# Designing a minibinder for a louse adipose-secreted signaling protein

This site poses a mixed chemical problem: hydrophobic side chains that favor burial lie among charged ones that need water or a suitable partner. The target is the adipose-secreted signaling protein of Anoplura, the sucking lice, and the binder is a helical protein of 92 residues.

Target sequence: MCASTVKKGHVNFGSENFVPKDNTITIRQTSPGQVQIGLGFLRYQHTYSISIDIPKFYFMGYELESILDAAEKSEPNVNCKIVNISEKENTYEITVEFHANKERLLKEELTLSLENNDNLTIEFIARVLGPGKGTPLLKNGIKCIGVSRDELSDT

Starting binder: SRRAELMREFGISEKDFDEMERLFWRFIVKVVRGGEQNEREAQEAYMDFMQILYELLSNEELRRFYRDFLRYFEREYAGEIREAEAAAAAAQ

Backbone model:
């Protein structure tokens, strides 16, 4: 948050420090086995590809093979599906397909049932904008890949 | 007044403008206080403020409005901002 770096004890509206420049998906461990992912603003009825790097230690020491197995066996969430998991040096890069099908505050969960009754719950949080004038900038790692349209005359 | 000019130029109701002012003031206060909890609350207030703008304005209008709103806010709230900064400094 740019304004959190207050210089000389005052807020400076004309400085770059005041206007947020950090456009990064937020990742926060709220408790053991619980991770929150902040997506920012999304648009109603849009589908997104979301790529995030989650620190390996959030996965409780399990290796990629176990994580992939848990993802394959997990309860499906049609609005938030894992489409890829790859290993990096200190993170696992997870790619999900996310459908913003509810306006306002949208929370979607994925639960990976790992071995030994260990669970990792990943909660995605978005502010979903209805049809309006403004189009928000997507955070880095989020790409719009489609738009769902409901033609009421066909139903 | 500048408030009235902003509302008229951008087609913003007094109710929505009041809410934007309240949210932006909350954001400023939390930023000035600092610390992990205040930073989270500041982010929430800022996001609530931006949500109103995204719902009311086109991208072109939003850019112009935000600039003009910041100048309006800084002028109208100058005293309150200085008091909040002084209080935060005293609490350090």
């Amino acid at each position: 948050m740019c304004a959190s770096t207050v210089k000389k004890g005052h807020v400076n509206f004309g400085s770059e420090n005041f206007v947020p420049k950090d456009n990064t998906i937020t990742i926060r461990q709220t408790s053991p086995g619980q991770v929150q992912i902040g997506l920012g603003f999304l648009r109603y009825q849009h589908t997104y590809s979301i790529s995030i790097d989650i620190p390996k230690f959030y996965f409780m020491g399990y290796e990629l093979e176990s994580i992939l197995d848990a993802a394959e066996k997990s309860e499906p969430n049609v609005n938030c599906k894992i489409v890829n998991i790859s290993e990096k040096e200190n993170t696992y890069e997870i790619t999900v397909e996310f459908h913003a099908n509810k306006e306002r505050l949208l929370k979607e969960e994925l639960t990976l049932s790992l071995e030994n009754n260990d669970n990792l719950t990943i909660e995605f949080i978005a502010r979903v904008l209805g049809p309006g004038k403004g189009t928000p900038l997507l955070k880095n790692g989020i790409k719009c890949i489609g738009v769902s349209r409901d033609e009421l005359s066909d139903t | 007044s500048r408030r009235a000019e902003l509302m008229r130029e951008f087609g913003i109701s007094e109710k929505d403008f009041d809410e934007m002012e309240r949210l932006f003031w909350r954001f400023i206060v939390k930023v000035v206080r600092g610390g992990e909890q205040n930073e989270r609350e500041a982010q929430e207030a800022y996001m609530d403020f931006m949500q109103i703008l995204y719902e009311l304005l086109s991208n072109e209008e939003l850019r112009r409005f935000y600039r003009d709103f910041l100048r309006y806010f800084e002028r109208e709230y100058a005293g309150e901002i200085r008091e909040a900064e002084a209080a935060a400094a005293a609490a350090q």

All structures and binding effects here are computational predictions, not measurements. Each mutant is made from, and compared with, the current lead, which is initially the starting binder. Mutations always refer to the binder.

## 1. Y54H, F73L, E74D

Should we expect these mutations to boost binding? No, a decline is predicted.

In the current lead, Tyr54 on helix 3 lies against target Phe41, Leu129, Gly134 and Pro136, while Phe73 and Glu74 on helix 4 touch target Phe13. The mutant has no reliable pose. All the replacements are smaller, so poorer hydrophobic packing is a plausible cause.

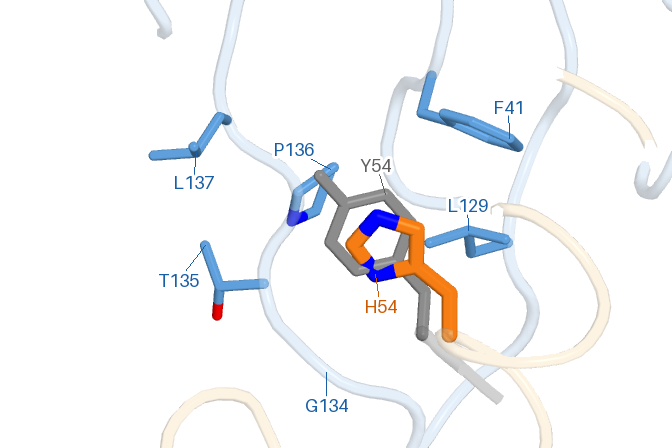
Y54H near target Phe41, Leu129 and Pro136, with the old side chain gray, the new one orange and target residues blue. The close-ups each come from a single predicted structure, whose polar contacts are dashed; only those that persist from model to model count as bonds in the text.

## 2. E44P, M47R, F73I

Is this mutant affinity-enhancing, affinity-reducing or neutral? It is predicted to reduce affinity.

Binder Met47 rests on target Gly40, Phe41 and Arg127, which Glu44 only grazes. The mutant cannot be placed confidently. Arg47 may repel Arg127, proline may distort helix 3, and Ile73 removes the ring that meets target Phe13.

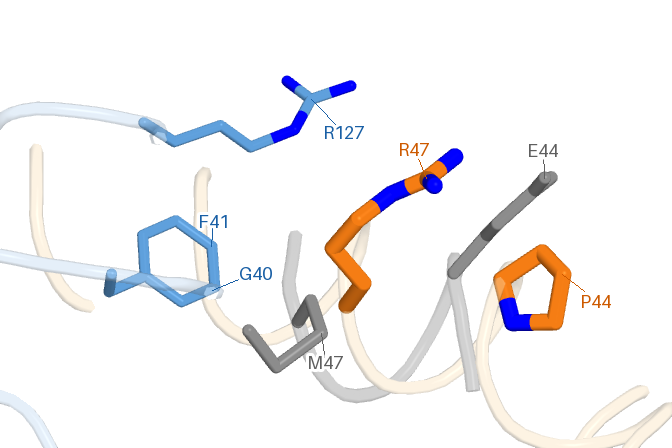
M47R and E44P beside target Gly40, Phe41 and Arg127.

## 3. Q43G, N59S

Do these mutations strengthen the binder's hold? No, predicted binding stays roughly where it was.

Neither Gln43 nor Gly43 makes a lasting contact. Ser59, on helix 4, loses asparagine's packing against target Gly134 and Thr135 but keeps the hydrogen bond to the Thr135 backbone. That packing seems dispensable, and the current lead stays.

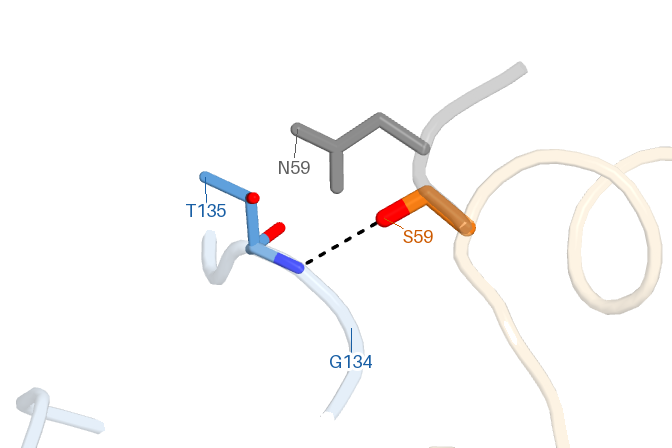
N59S beside target Gly134 and Thr135.

## 4. D48K, Y54L, E74M

Do these mutations make the binder less effective? Yes, it is predicted to bind less well.

Binder Asp48 forms a salt bridge with target Arg127, so lysine substitutes a like charge for an opposite one. Leu54 removes the ring beside target Phe41, and Met74 alters a contact with Phe13. No dependable pose emerges to separate these effects.

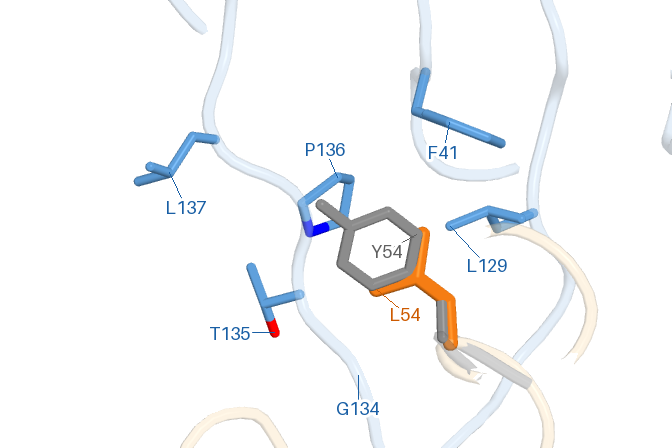
Y54L overlaid on the earlier design's pose, near target Phe41, Leu129 and Pro136.

## 5. R40Q, E55D, N59P

Is this a gain-of-binding mutant? Yes, a large gain is predicted.

On helix 3, Arg40 sits near the like charge of target Arg28, whereas neutral Gln40 packs against it. Glu55 only brushes target Leu129 and Lys133, but Asp55 forms a salt bridge with Arg104. Pro59 trades the hydrogen bond to target Thr135 for packing on Lys133 and Gly134.

Nearby, binder Met47 and Tyr54 gain backbone hydrogen bonds to Arg127 and Lys133, respectively. Gln51 loses its bond to Arg127, and Tyr54 leaves Gly134 and Pro136. Better charge matching probably contributes, though no mutation is tested alone. All three enter the current lead.

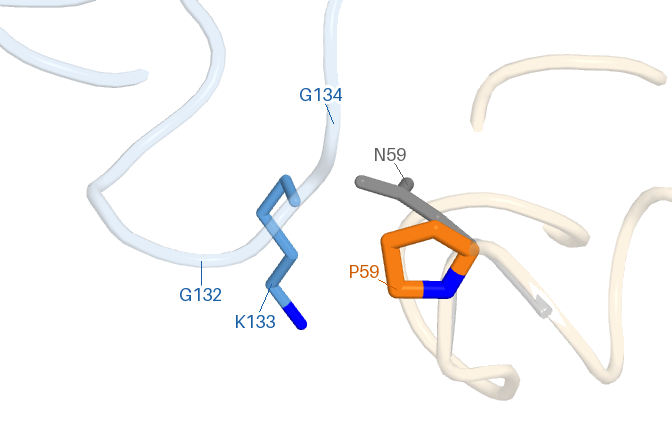
N59P beside target Gly132, Lys133 and Gly134, with the old binder overlaid on the new pose.

## 6. Q51M, Y54F, E85F

Should we expect tighter binding here? No, expect a steep decline.

Binder Gln51 and Tyr54 both touch target Phe41, while Glu85 on helix 4 hydrogen-bonds to target His10 and the Val11 backbone. Each mutation removes a polar group, and Phe85 cannot make those side-chain bonds. With no credible pose, the cause remains uncertain.

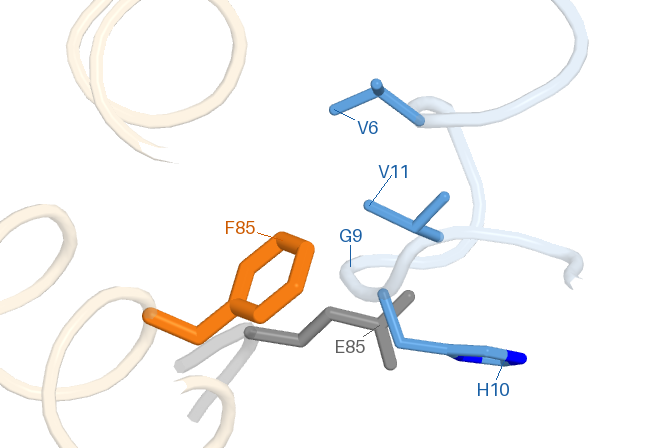
E85F near target Val6, Gly9, His10 and Val11.

## 7. I28F, E44D, Y54D

Does this mutant raise affinity, lower it or leave it alone? It lowers predicted affinity sharply.

Ile28 on helix 2 packs against target Val11 and Phe13, where phenylalanine may be too bulky. Asp54 brings a charge to hydrophobic Phe41 and Leu129, probably a greater cost than shortening the peripheral Glu44. The model finds no convincing arrangement.

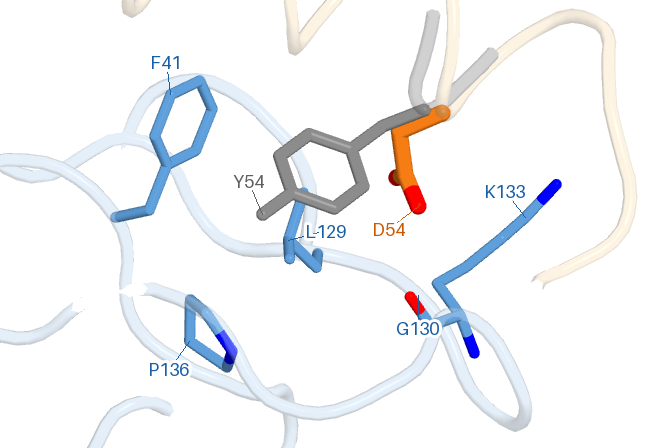
Y54D near target Phe41, Leu129 and Lys133.

## 8. V31N, R63Q

Does this pair strengthen the hold on the target? No, computed binding is about the same.

Asn31, on helix 2, gives up valine's contact with target Val6, and position 63 has no stable contact either way. New interactions, binder Ile28 with target Phe18 and binder Glu39 with target Lys21, may compensate. The pair is not kept.

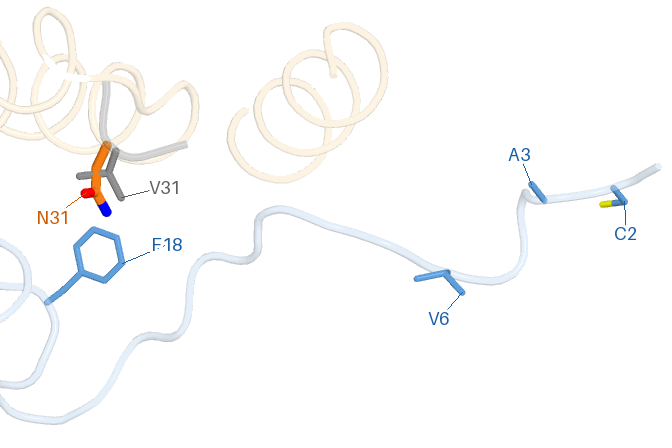
V31N near target Cys2, Ala3, Val6 and Phe18.

## 9. I28D, Q43N, E85D

Do these mutations leave the binder less effective? Yes, much less, by prediction.

Asp28 puts a charge where isoleucine meets target Val11 and Phe13. The other mutations shorten Gln43, which now touches target Thr26, and Glu85, which reaches His10 and Val11. Burying charge and losing reach could both matter, but there is no trustworthy pose to inspect.

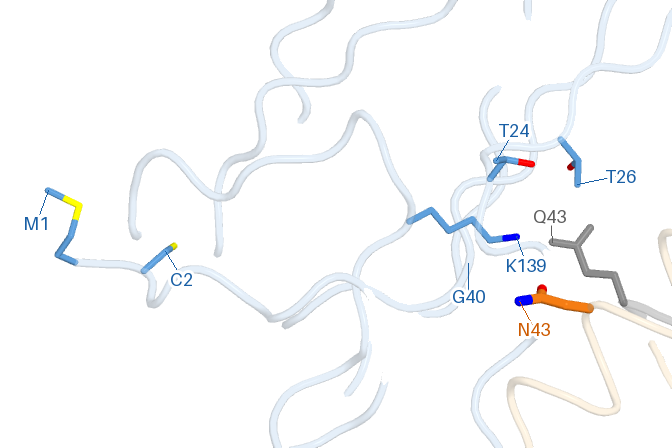
Q43N near target Thr24, Thr26, Gly40 and Lys139.

## 10. Q40E, Y54R, I81V

Should this count as a gain-of-binding mutant? No, a large loss is predicted.

Glu40 could in principle suit target Arg28. However, Arg54 brings positive charge to target Phe41 and Leu129, close to Lys133, and Val81 trims a side chain touching Phe13. The mutant's position on the target is unresolved.

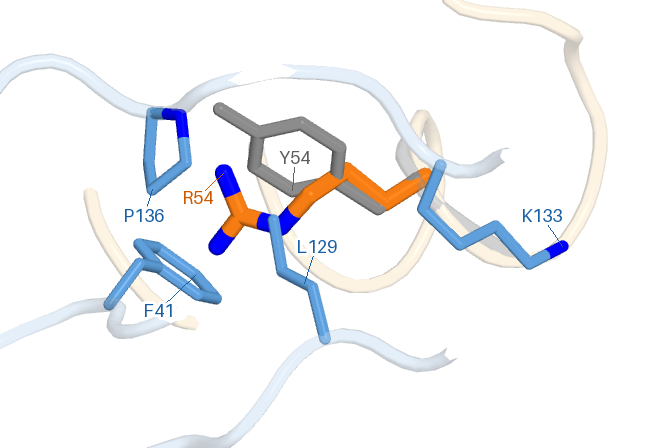
Y54R overlaid on the earlier design's pose, near target Phe41, Leu129 and Lys133.

## 11. Q40E, R67I

Should we expect a boost from this pair? No, expect little change.

Glu40 only skims target Arg28, and Ile67 largely loses arginine's contact with target Glu16. Binder Glu44 gains a salt bridge with Arg127. The current lead stays, but Q40E appears tolerated, pointing toward Y54R or I81V in the previous mutant.

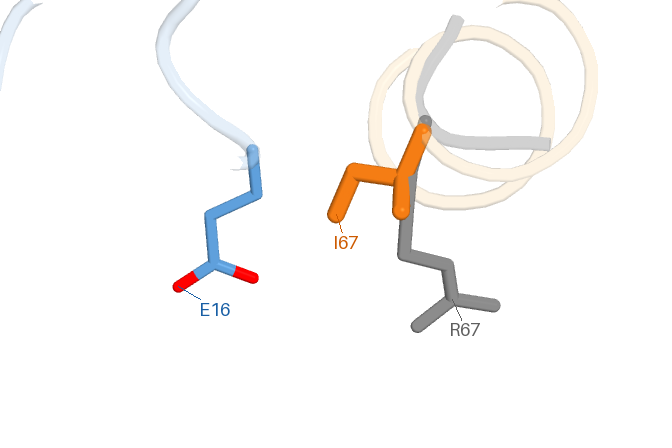
R67I beside target Glu16.

## 12. V31N, V32T, Q51E

Is this combination affinity-enhancing, affinity-reducing or neutral? It is predicted to enhance affinity.

The pose shifts. Asn31 leaves target Val6, packs on Pro20 and Lys21, and hydrogen-bonds to the backbone of Asn17, Val19 and Lys21. Val32 scarcely reaches target Val11, whereas Thr32 hydrogen-bonds to Asn17. Glu51 keeps the Phe41 contact and adds a salt bridge to Arg127.

Binder Ile28 moves from target Val11 to Phe18, and Gln43 gains a hydrogen bond to Asp22. V31N brought no gain in mutant 8, so any benefit probably depends on its neighbors or the new pose. All three mutations are carried forward.

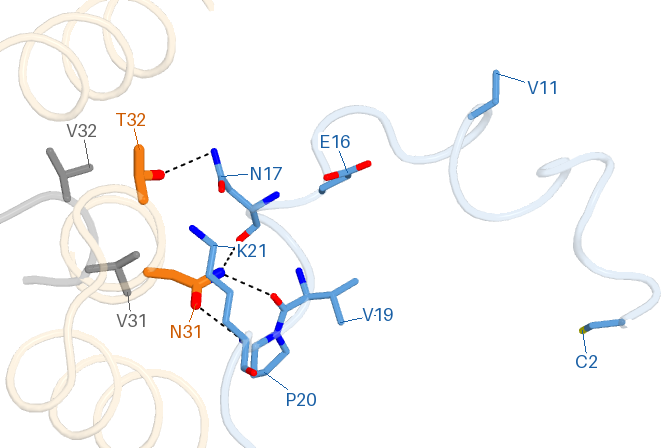
V31N and V32T near target Asn17, Val19, Pro20 and Lys21.

## 13. M47D, E51K, Y54F

Do these mutations tighten the binder's grip? No, modelled binding gets far weaker.

Asp47 replaces methionine's hydrophobic contact with target Phe41, Lys51 reverses the charge paired with Arg127, and Phe54 lacks tyrosine's hydroxyl. No reliable complex results. The charge changes could explain this, so the hydroxyl's role remains open.

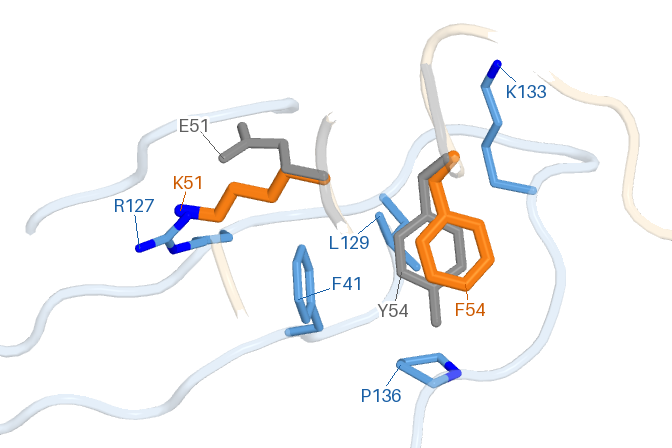
Y54F and E51K overlaid on the earlier design's pose, near target Phe41, Arg127 and Leu129.

## 14. E39A, Y66L

Does this pair make the binder less effective? No, it is predicted to bind better.

Glu39 on helix 3 now sits close to the like charge of target Asp22. Ala39 keeps the contact without the charge. Leu66 gives up tyrosine's faint contact with target Phe18.

Binder Gln43 gains packing on Pro20 but loses a hydrogen bond to Asp22, and Asn31 loses its bonds to Asn17 and Val19. Relief of repulsion may outweigh these losses, though Y66L could also contribute. Both mutations join the current lead.

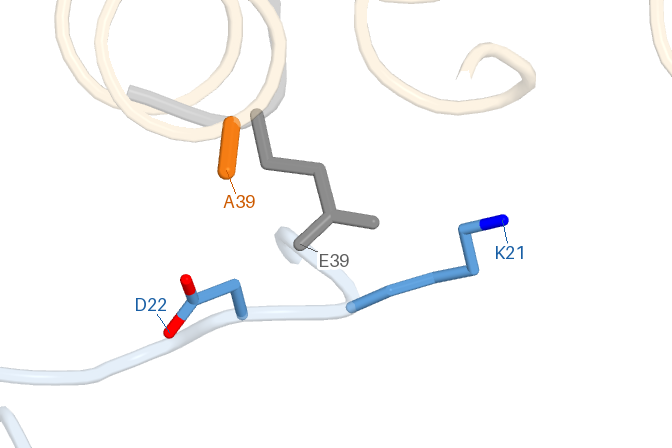
E39A beside target Lys21 and Asp22.

## 15. E74T, A84V

Is this a gain-of-binding mutant? No, its predicted effect is neutral.

In this pose, neither helix 4 position has a persistent target contact before or after mutation. Binder Phe27 picks up a contact with target Asn17 to no evident benefit, and the current lead is unchanged.

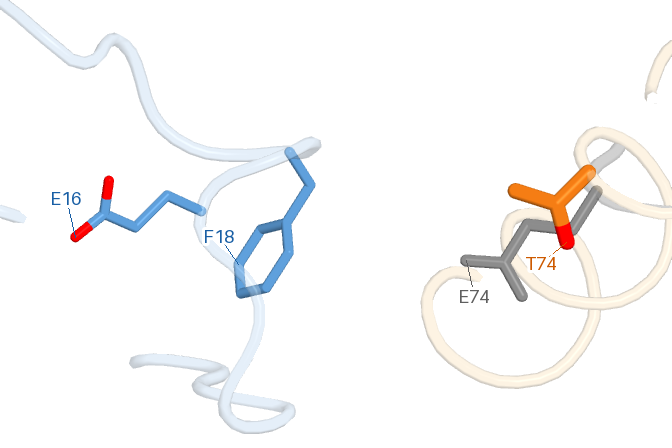
E74T with target Glu16 and Phe18.

## 16. F27Y, Y54F, L62Y

Should we expect these mutations to improve binding? No, a large drop is predicted.

Phe27 on helix 2 nestles against target Phe18, Val19 and Pro20, where an added hydroxyl may fit poorly. Phe54 removes a hydroxyl near target Phe41 and Leu129, and Leu62 has no regular contact to lose. The mutant lacks a clear pose, and the earlier contacts do not identify the cause.

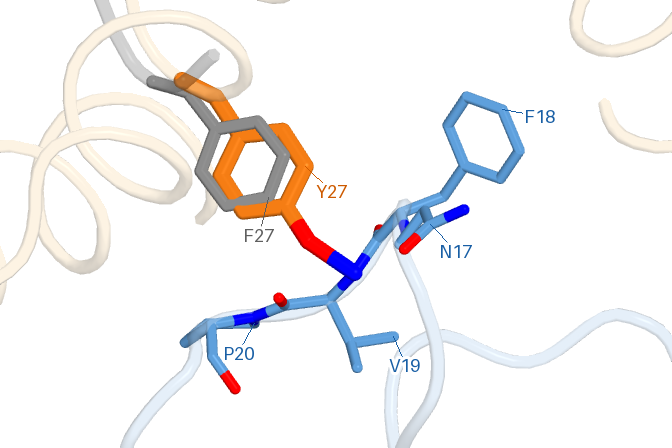
F27Y beside target Asn17, Phe18, Val19 and Pro20.

## What this target wants

The best design is mutant 14, carrying V31N, V32T, E39A, R40Q, Q51E, E55D, N59P and Y66L. Its interface is modelled with confidence, and its predicted binding is far better than the starting binder's.

Final binder: SRRAELMREFGISEKDFDEMERLFWRFIVKNTRGGEQNAQEAQEAYMDFMEILYDLLSPEELRRFLRDFLRYFEREYAGEIREAEAAAAAAQ

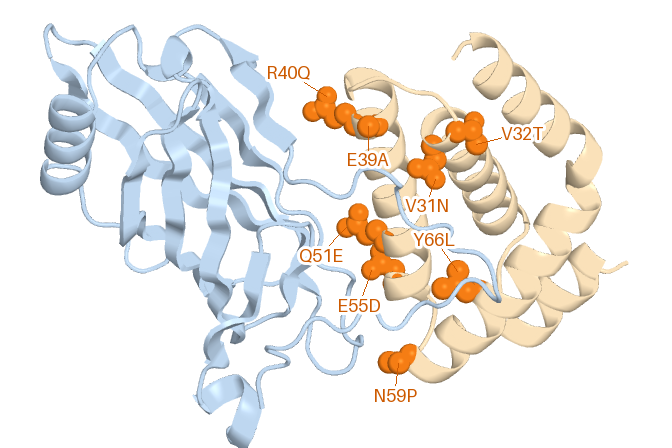
The final complex, with the target pale blue, the binder pale orange and side chains that differ from the start as orange spheres.

The predictions favor hydrophobic cover for two patches. Binder Met47, Met50 and Tyr54 gather around target Phe41, with Tyr54 also reaching Leu129. Binder Phe24, Phe27, Tyr46 and Leu70 cover target Phe13 and the Phe18 to Pro20 stretch. Every mutant replacing Tyr54 fares worse, even with phenylalanine, although each also carries other mutations.

Around these patches, the predictions favor acids at binder positions 48 and 51 for target Arg127, and at 55 for Arg104. Polar Asn31 and Gln43 hydrogen-bond to the target backbone at Lys21, Asp22 and Thr24, while Pro59 rests against Lys133.

They disfavor charge at binder positions 47 and 54, and like charges facing each other: in the final pose, avoid an acid at 39 near target Asp22, or a base at 40, 48 or 51 near the target's arginines.